Client: The target is the bacterial phosphocarrier protein HPr.

Target sequence: MANKTVEITNETGLHTRPGNEFVSLAKTFSSQIEVENQDGKRVKGTSLLKLLSLGIKKGTKVTVYAEGEDAEQAVEQLANLLENLKD

Starting minibinder sequence: SMSLVEIVRNAHAPIAKMTAQRDFEIASEVHRIDGEEILAEARSNGAPQAEIEEIERLLRNLEEDIDSRLAQ

Folding the sequences together gives this model.
């Protein structure tokens, strides 16, 4: 089990296009991926609809969780994607 | 934690704000797949029929909104 918390800094947040990029990357790992917003709402990281339901915007603190053989690699890469979101 | 009904309901707002054609295309493809998975999850969890019907209604409304925007 691994986790990392990042703050979203881009103006548009985790909207449809970057959300889909996150889902696509998350699906490449064997670990189970979850994403939690700062309200404690936690969803599968491999479903775009579930990610969008979290309302992740600029300033939102987001925690990525991974459980599985590649959990540390998954958290590292997914958190890096979130840290580098571009509008 | 959010229920599956809340998940679908809450996903509508960011989708409704989309303006780029490529965003609509992505949403259309992914929504169809995610919607089927969400319904399968609800049924697997033994959700009452009323909850299944509400999820179906919400997903249908979202699909219609996306399709309407793709047609523009």
């Amino acid at each position: 089990m691994a986790n990392k918390t990042v703050e979203i800094t881009n103006e548009t947040g985790l909207h449809t296009r970057p959300g889909n990029e996150f889902v696509s990357l998350a699906k490449t790992f064997s670990s189970q991926i979850e994403v939690e917003n700062q309200d404690g709402k936690r969803v599968k990281g491999t479903s775009l609809l579930k990610l969008l339901s979290l309302g992740i915007k600029k300033g939102t603190k987001v925690t990525v969780y991974a459980e599985g053989e590649d959990a540390e690699q998954a958290v590292e890469q997914l958190a890096n994607l979130l840290e580098n979101l571009k509008d | 934690s959010m229920s599956l009904v809340e998940i679908v309901r809450n996903a509508h707002a960011p989708i409704a704000k989309m303006t780029a054609q490529r965003d609509f295309e992505i949403a259309s493809e992914v929504h169809r797949i995610d919607g089927e998975e969400i319904l399968a999850e609800a049924r697997s969890n033994g959700a009452p029929q009323a909850e299944i019907e509400e999820i179906e209604r919400l997903l249908r409304n979202l699909e219609e909104d996306i399709d309407s925007r793709l047609a523009q």

Consultant: Every structure and binding outcome here is predicted, and none comes from a measurement.

Client: What happens to affinity for HPr when N10H is introduced into the binder?

Consultant: Predicted affinity holds about steady. Asn10, in the binder's first helix, rests against the target's Ser53, and histidine does the same. Either polar side chain seems able to supply that contact. The starting design remains the parent, meaning the best design so far, on which the next mutant is built.

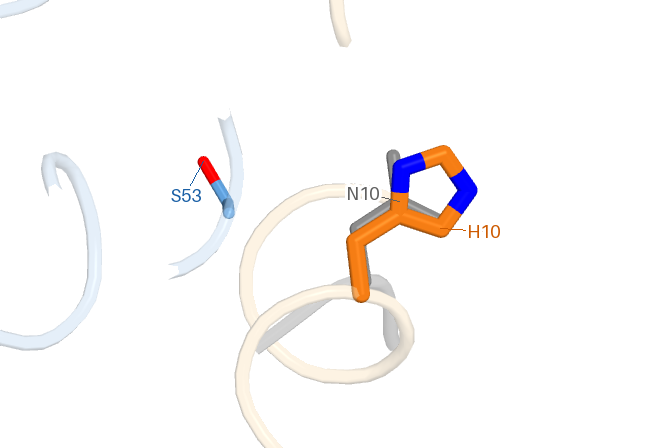
N10H beside target Ser53, with the old side chain in gray, the new one in orange and the target in blue. The close-ups each come from a single predicted structure, whose polar contacts are dashed; the discussion ignores those that don't recur across predictions.

Client: Should I expect L59Y to leave binding intact, or change it?

Consultant: Expect a change, much for the worse. Leu59, in the binder's third helix, only grazes the target's Leu49, yet with tyrosine there the binder has no reliable placement on HPr. So slight a contact hardly explains the loss. The larger ring may disturb how the binder's own helices fit together.

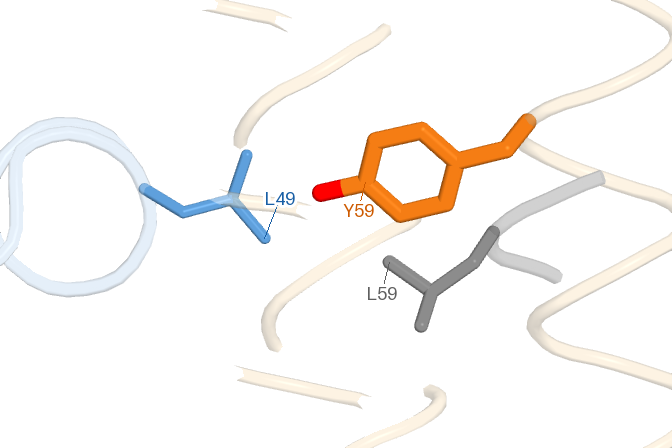
L59Y, shown with target Leu49.

Client: If N10Y+D34N were the only difference from the parent, would binding remain the same?

Consultant: No, it is predicted to decrease sharply, with no dependable bound arrangement. In the parent, Asn10 touches target Ser53, while Asp34, in the second helix, hydrogen-bonds to target Ser47 and to the backbone of Leu48 and Leu49. A carboxylate is well suited to accepting several such bonds, and asparagine removes the charge and replaces one acceptor with a donor. That makes D34N a plausible culprit, but the bulky Tyr10 could also contribute.

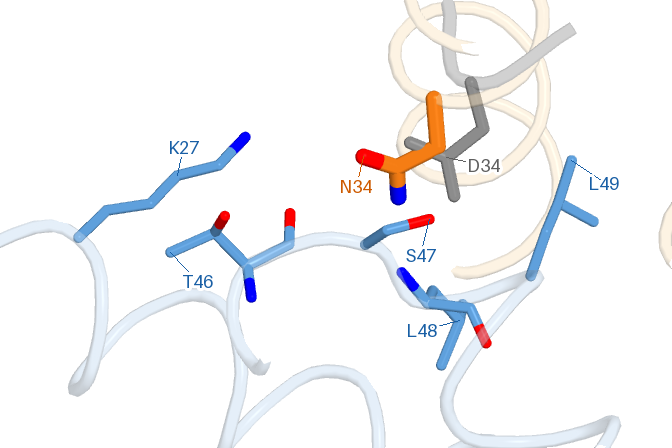
D34N, shown with target Lys27, Thr46, Ser47, Leu48 and Leu49.

Client: What does E41D do to affinity?

Consultant: Computed affinity falls steeply. Glu41, in the binder's second helix, forms a salt bridge with the target's Lys50, and the mutant cannot be placed with any certainty. Aspartate keeps the charge but is one carbon shorter, which suggests that reach matters here as well as charge.

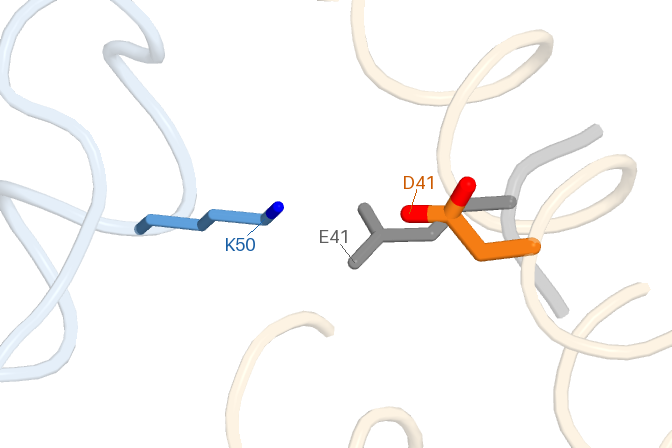
E41D, shown with target Lys50.

Client: Would D23R leave binding intact, or change it?

Consultant: It changes predicted binding greatly, for the worse. Asp23, in the binder's second helix, only brushes target Thr16 and Arg17, but the arginine mutant yields no convincing complex. A long, positive side chain could crowd this spot or repel Arg17, though the parent's light contacts leave the cause uncertain.

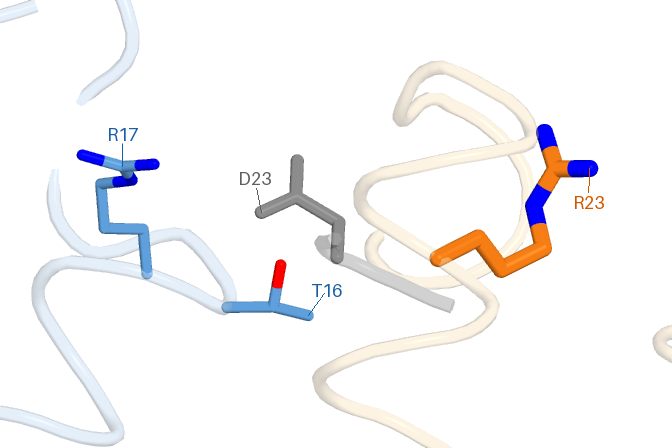
D23R, shown with target Thr16 and Arg17.

Client: With V30A as the only difference, would binding stay the same?

Consultant: No, it is predicted to increase by a large margin. Val30, in the binder's second helix, lies against the target's Leu48, and alanine keeps that contact with less bulk. The smaller group may let the helix settle more comfortably on HPr, and alanine also favors a helix more than branched valine does. This mutant becomes the parent.

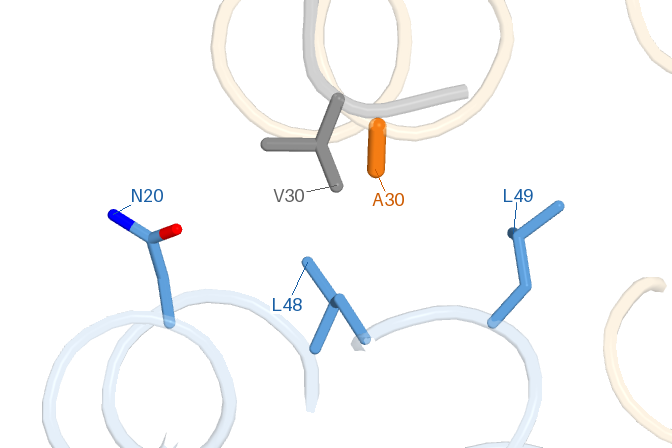
V30A, shown with target Asn20, Leu48 and Leu49.

Client: What happens to affinity when D23L goes into that parent?

Consultant: Modelled affinity drops a long way. The binder's Asp23 now sits against target Thr16, and with leucine no trustworthy binding mode emerges. Since both a positive and a neutral replacement fare badly, repulsion from target Arg17 cannot be the whole explanation. The position seems to need aspartate's small size, its negative charge, or both.

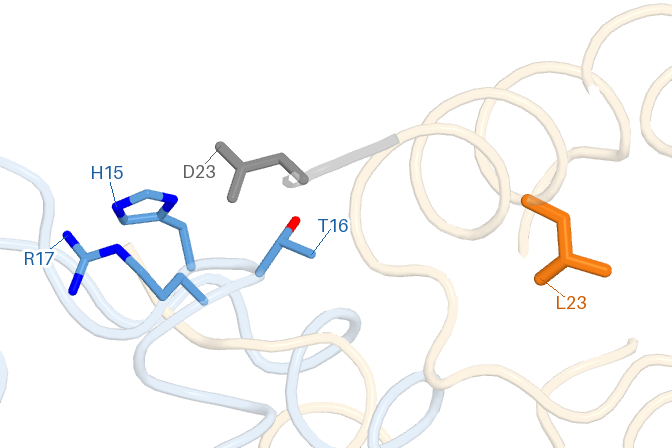
D23L overlaid on the parent's pose, with target His15, Thr16 and Arg17.

Client: Should I expect E36P to preserve binding, or alter it?

Consultant: Expect it to alter binding for the better. Neither glutamate nor proline at this position in the binder's second helix keeps a lasting contact with HPr. Elsewhere, Leu62 of the third helix gains a contact with the target's Leu49. Proline tends to bend or break helices, so a small rearrangement might bring the two leucines together, though that is only an inference. E36P is carried forward alongside V30A.

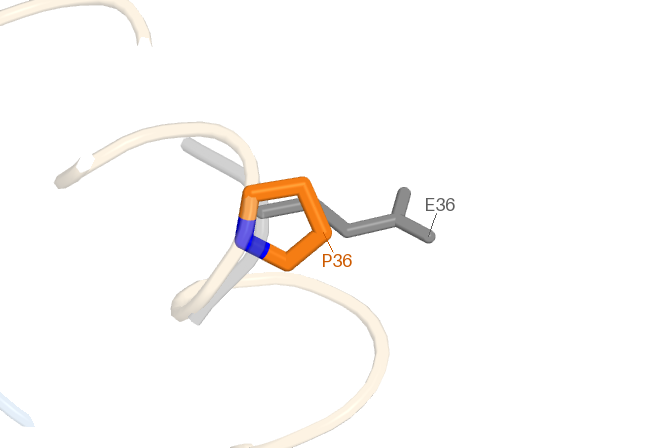
E36P in the binder, with no target residue near enough to be drawn.

Client: If E37D were the only change, would binding remain the same?

Consultant: Yes, it is predicted to remain about the same. Glu37, also in the binder's second helix, has no persistent partner on the target, and neither does aspartate. Shortening an acid apparently costs little here, unlike at binder position 41, where it serves a salt bridge. The parent is unchanged.

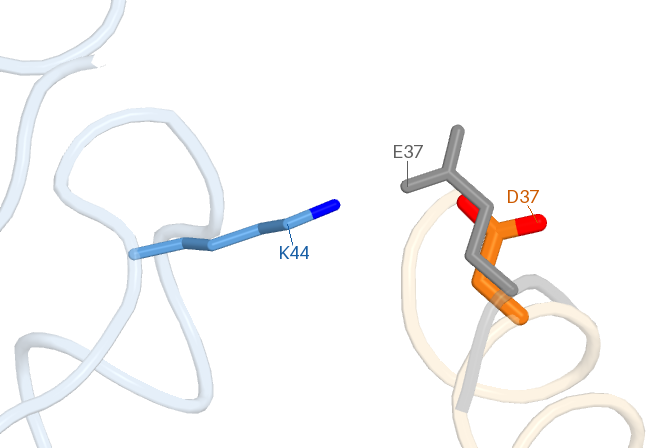
E37D, shown with target Lys44.

Client: How does affinity respond to A11K?

Consultant: Predicted affinity falls heavily. Ala11, in the binder's first helix, nestles against target Leu49 and Ser53, and the lysine mutant finds no well-defined position on HPr. A space that suits a methyl group probably cannot take a long, charged chain, particularly with the target's Lys50 nearby.

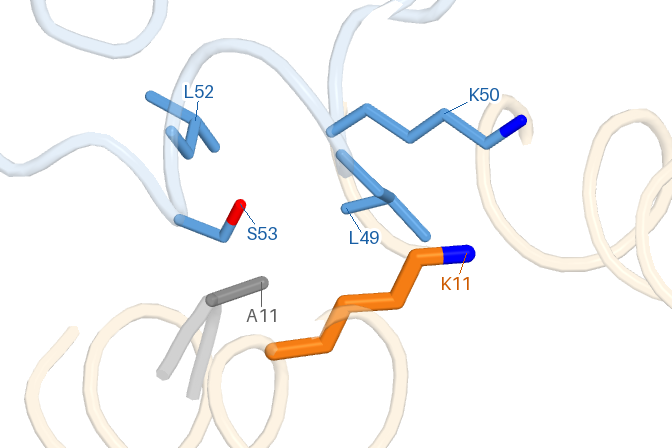
A11K, shown with target Leu49, Lys50, Leu52 and Ser53.

Client: Does R22E leave binding intact, or change it?

Consultant: It leaves computed binding essentially intact. Arg22, early in the binder's second helix, leans on the target's Arg17, whereas glutamate only just reaches it. Replacing like charges with opposite ones sounds helpful, but any attraction may be offset by the reduced contact. The mutation is not kept.

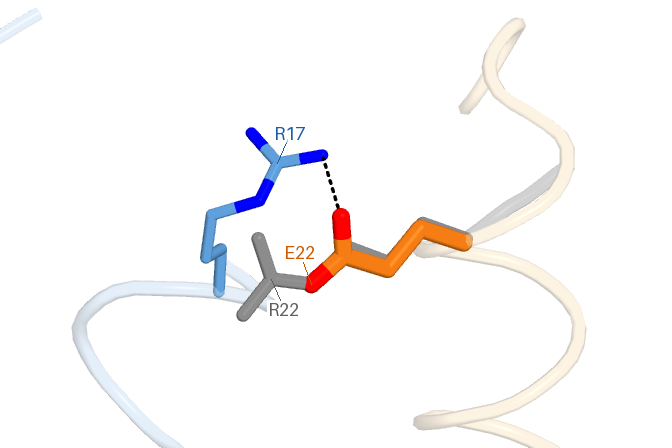
R22E, shown with target Arg17.

Client: If R22E+I26Y were all that differed from the parent, would binding be the same?

Consultant: Yes, the prediction is much the same. This time the binder's Glu22 forms a salt bridge with target Arg17. Tyr26, a turn further along the second helix, covers target Thr16, Arg17 and Asn20 as Ile26 does, and the binder's Asp23 trades its packing against Thr16 for a hydrogen bond. The new polar interactions bring no net gain, perhaps because they must compete with water. The parent stays.

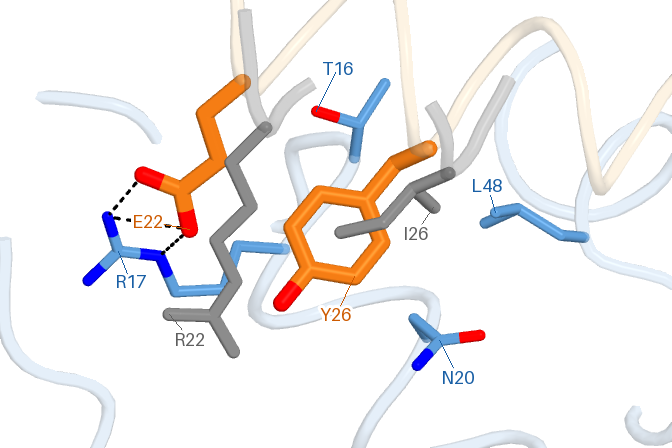
R22E+I26Y, shown with target Thr16, Arg17, Asn20 and Leu48.

Client: What happens to affinity with P14A+M18A?

Consultant: Predicted affinity rises. In the binder's first helix, Ala14 keeps the contact that proline makes with target Leu52. In the following loop, Ala18 gives up methionine's contact with target Thr16. Meanwhile the binder's Asn10 gains a hydrogen bond to the backbone of target Ser53, and its Ala11 stops touching that serine. Removing proline may make the helix more regular and reposition Asn10, but this mutant cannot divide the credit between its mutations. Both pass into the new parent.

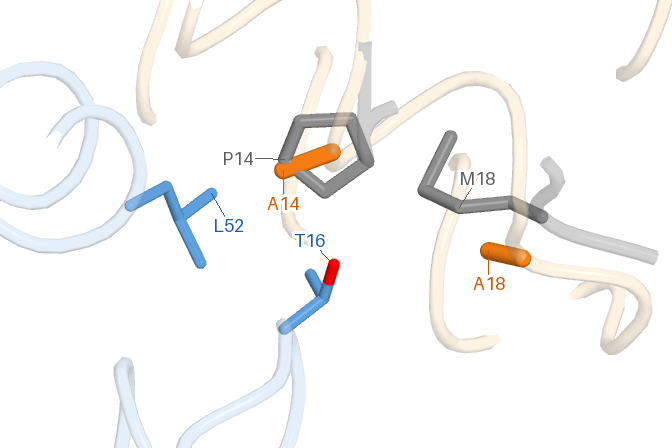
P14A+M18A, shown with target Thr16 and Leu52.

Client: Should I expect A14P+R22E to leave binding as it is, or change it?

Consultant: Expect a change for the worse. The restored Pro14 still meets target Leu52, and the binder's Glu22 touches target Arg17, where this parent's Arg22 has no stable contact. However, the binder's Asn10 loses its hydrogen bond to target Ser53. A close approach of like charges, binder Lys17 and target Lys57, also disappears without rescuing the mutant. R22E alone is neutral in an earlier parent, so proline is the likelier cause. Neither mutation is retained.

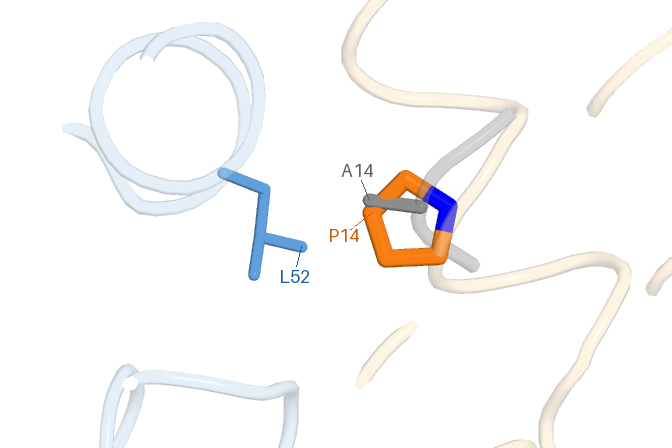
A14P, shown with target Leu52.

Client: Were A30Y the only difference, would binding remain the same?

Consultant: No, modelled binding would decrease. The binder's Ala30 fits against target Leu48 and Leu49. Tyrosine keeps Leu48, reaches target Val23 and hydrogen-bonds to target Asn20, but loses Leu49. With both valine and tyrosine ranking below alanine, a close fit from a small side chain seems worth more here than extra reach. Ala30 stays.

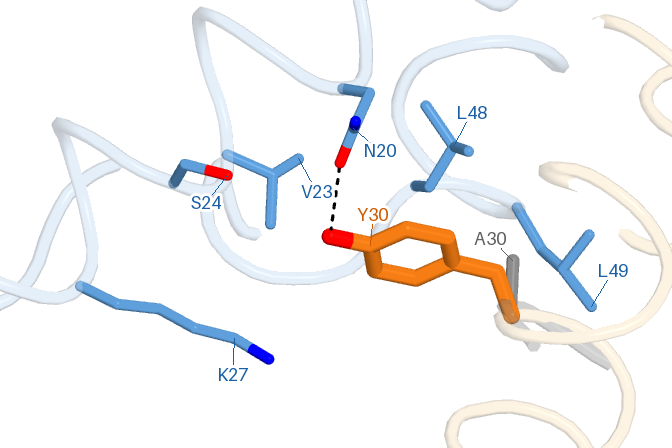
A30Y, shown with target residues including Asn20, Val23, Leu48 and Leu49.

Client: What happens to affinity when I7Q+R22E is introduced?

Consultant: Predicted affinity holds roughly steady. Ile7, in the binder's first helix, lies against target Lys50 and Ser53. Glutamine keeps the Ser53 contact and hydrogen-bonds to Lys50 instead, while the binder's Glu22 merely skims target Arg17. It looks like an even trade of nonpolar contact for a polar one, and the parent is retained.

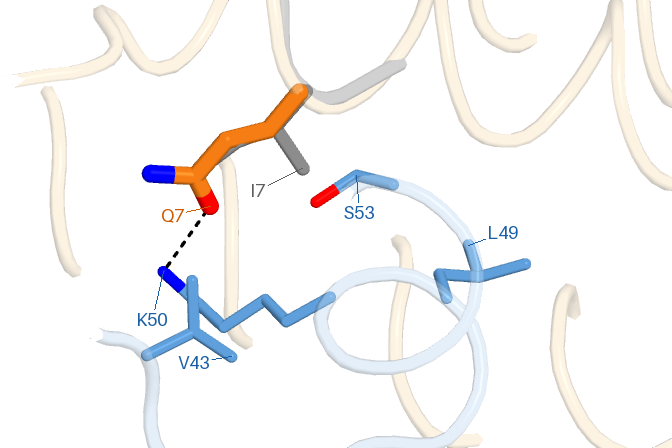
I7Q, shown with target Val43, Leu49, Lys50 and Ser53.

Client: Which design ranks best overall?

Consultant: The one carrying P14A+M18A+V30A+E36P. It is predicted to bind far better than the starting design, and its interface is modelled with confidence.

Its sequence is: SMSLVEIVRNAHAAIAKATAQRDFEIASEAHRIDGPEILAEARSNGAPQAEIEEIERLLRNLEEDIDSRLAQ

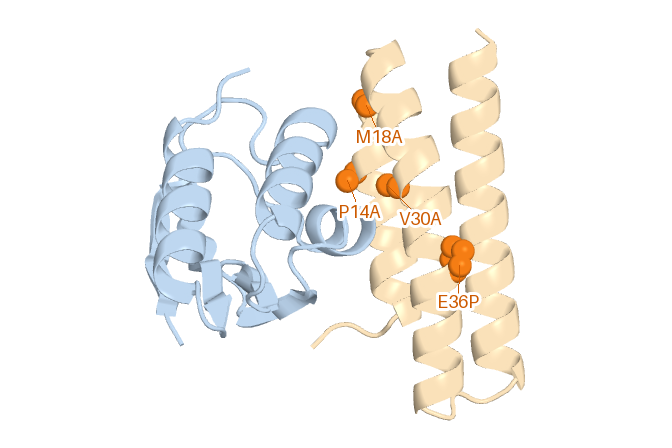
The whole final complex, with HPr in pale blue, the binder in pale orange and the side chains that differ from the start as orange spheres.

Client: So what does HPr want from a binder?

Consultant: The predictions favor a close nonpolar fit around the target's Leu48, Leu49 and Leu52, supplied by the binder's Ala11, Ala14, Ile15, Ala30, Ile38 and Leu62. Acids flank that patch: binder Asp34 engages target Ser47 and the adjoining backbone, and binder Glu41 has the length to reach target Lys50. The binder's Met2, Ile7 and Asn10 gather around target Ser53, while its Asp23 meets target Thr16 and its Ile26 spans Thr16, Arg17 and Asn20.

Within the binder, they favor small side chains at positions 11 and 30, aspartate at 23, and alanines at 14 and 18 taken together. Proline depends on its setting, helping at 36 and probably hindering at 14. Positions 7, 10, 22, 26 and 37 tolerate some substitution without clear gain. The predictions argue against adding bulk at 11, 23, 30 or 59, shortening Glu41 and, less certainly, neutralizing Asp34.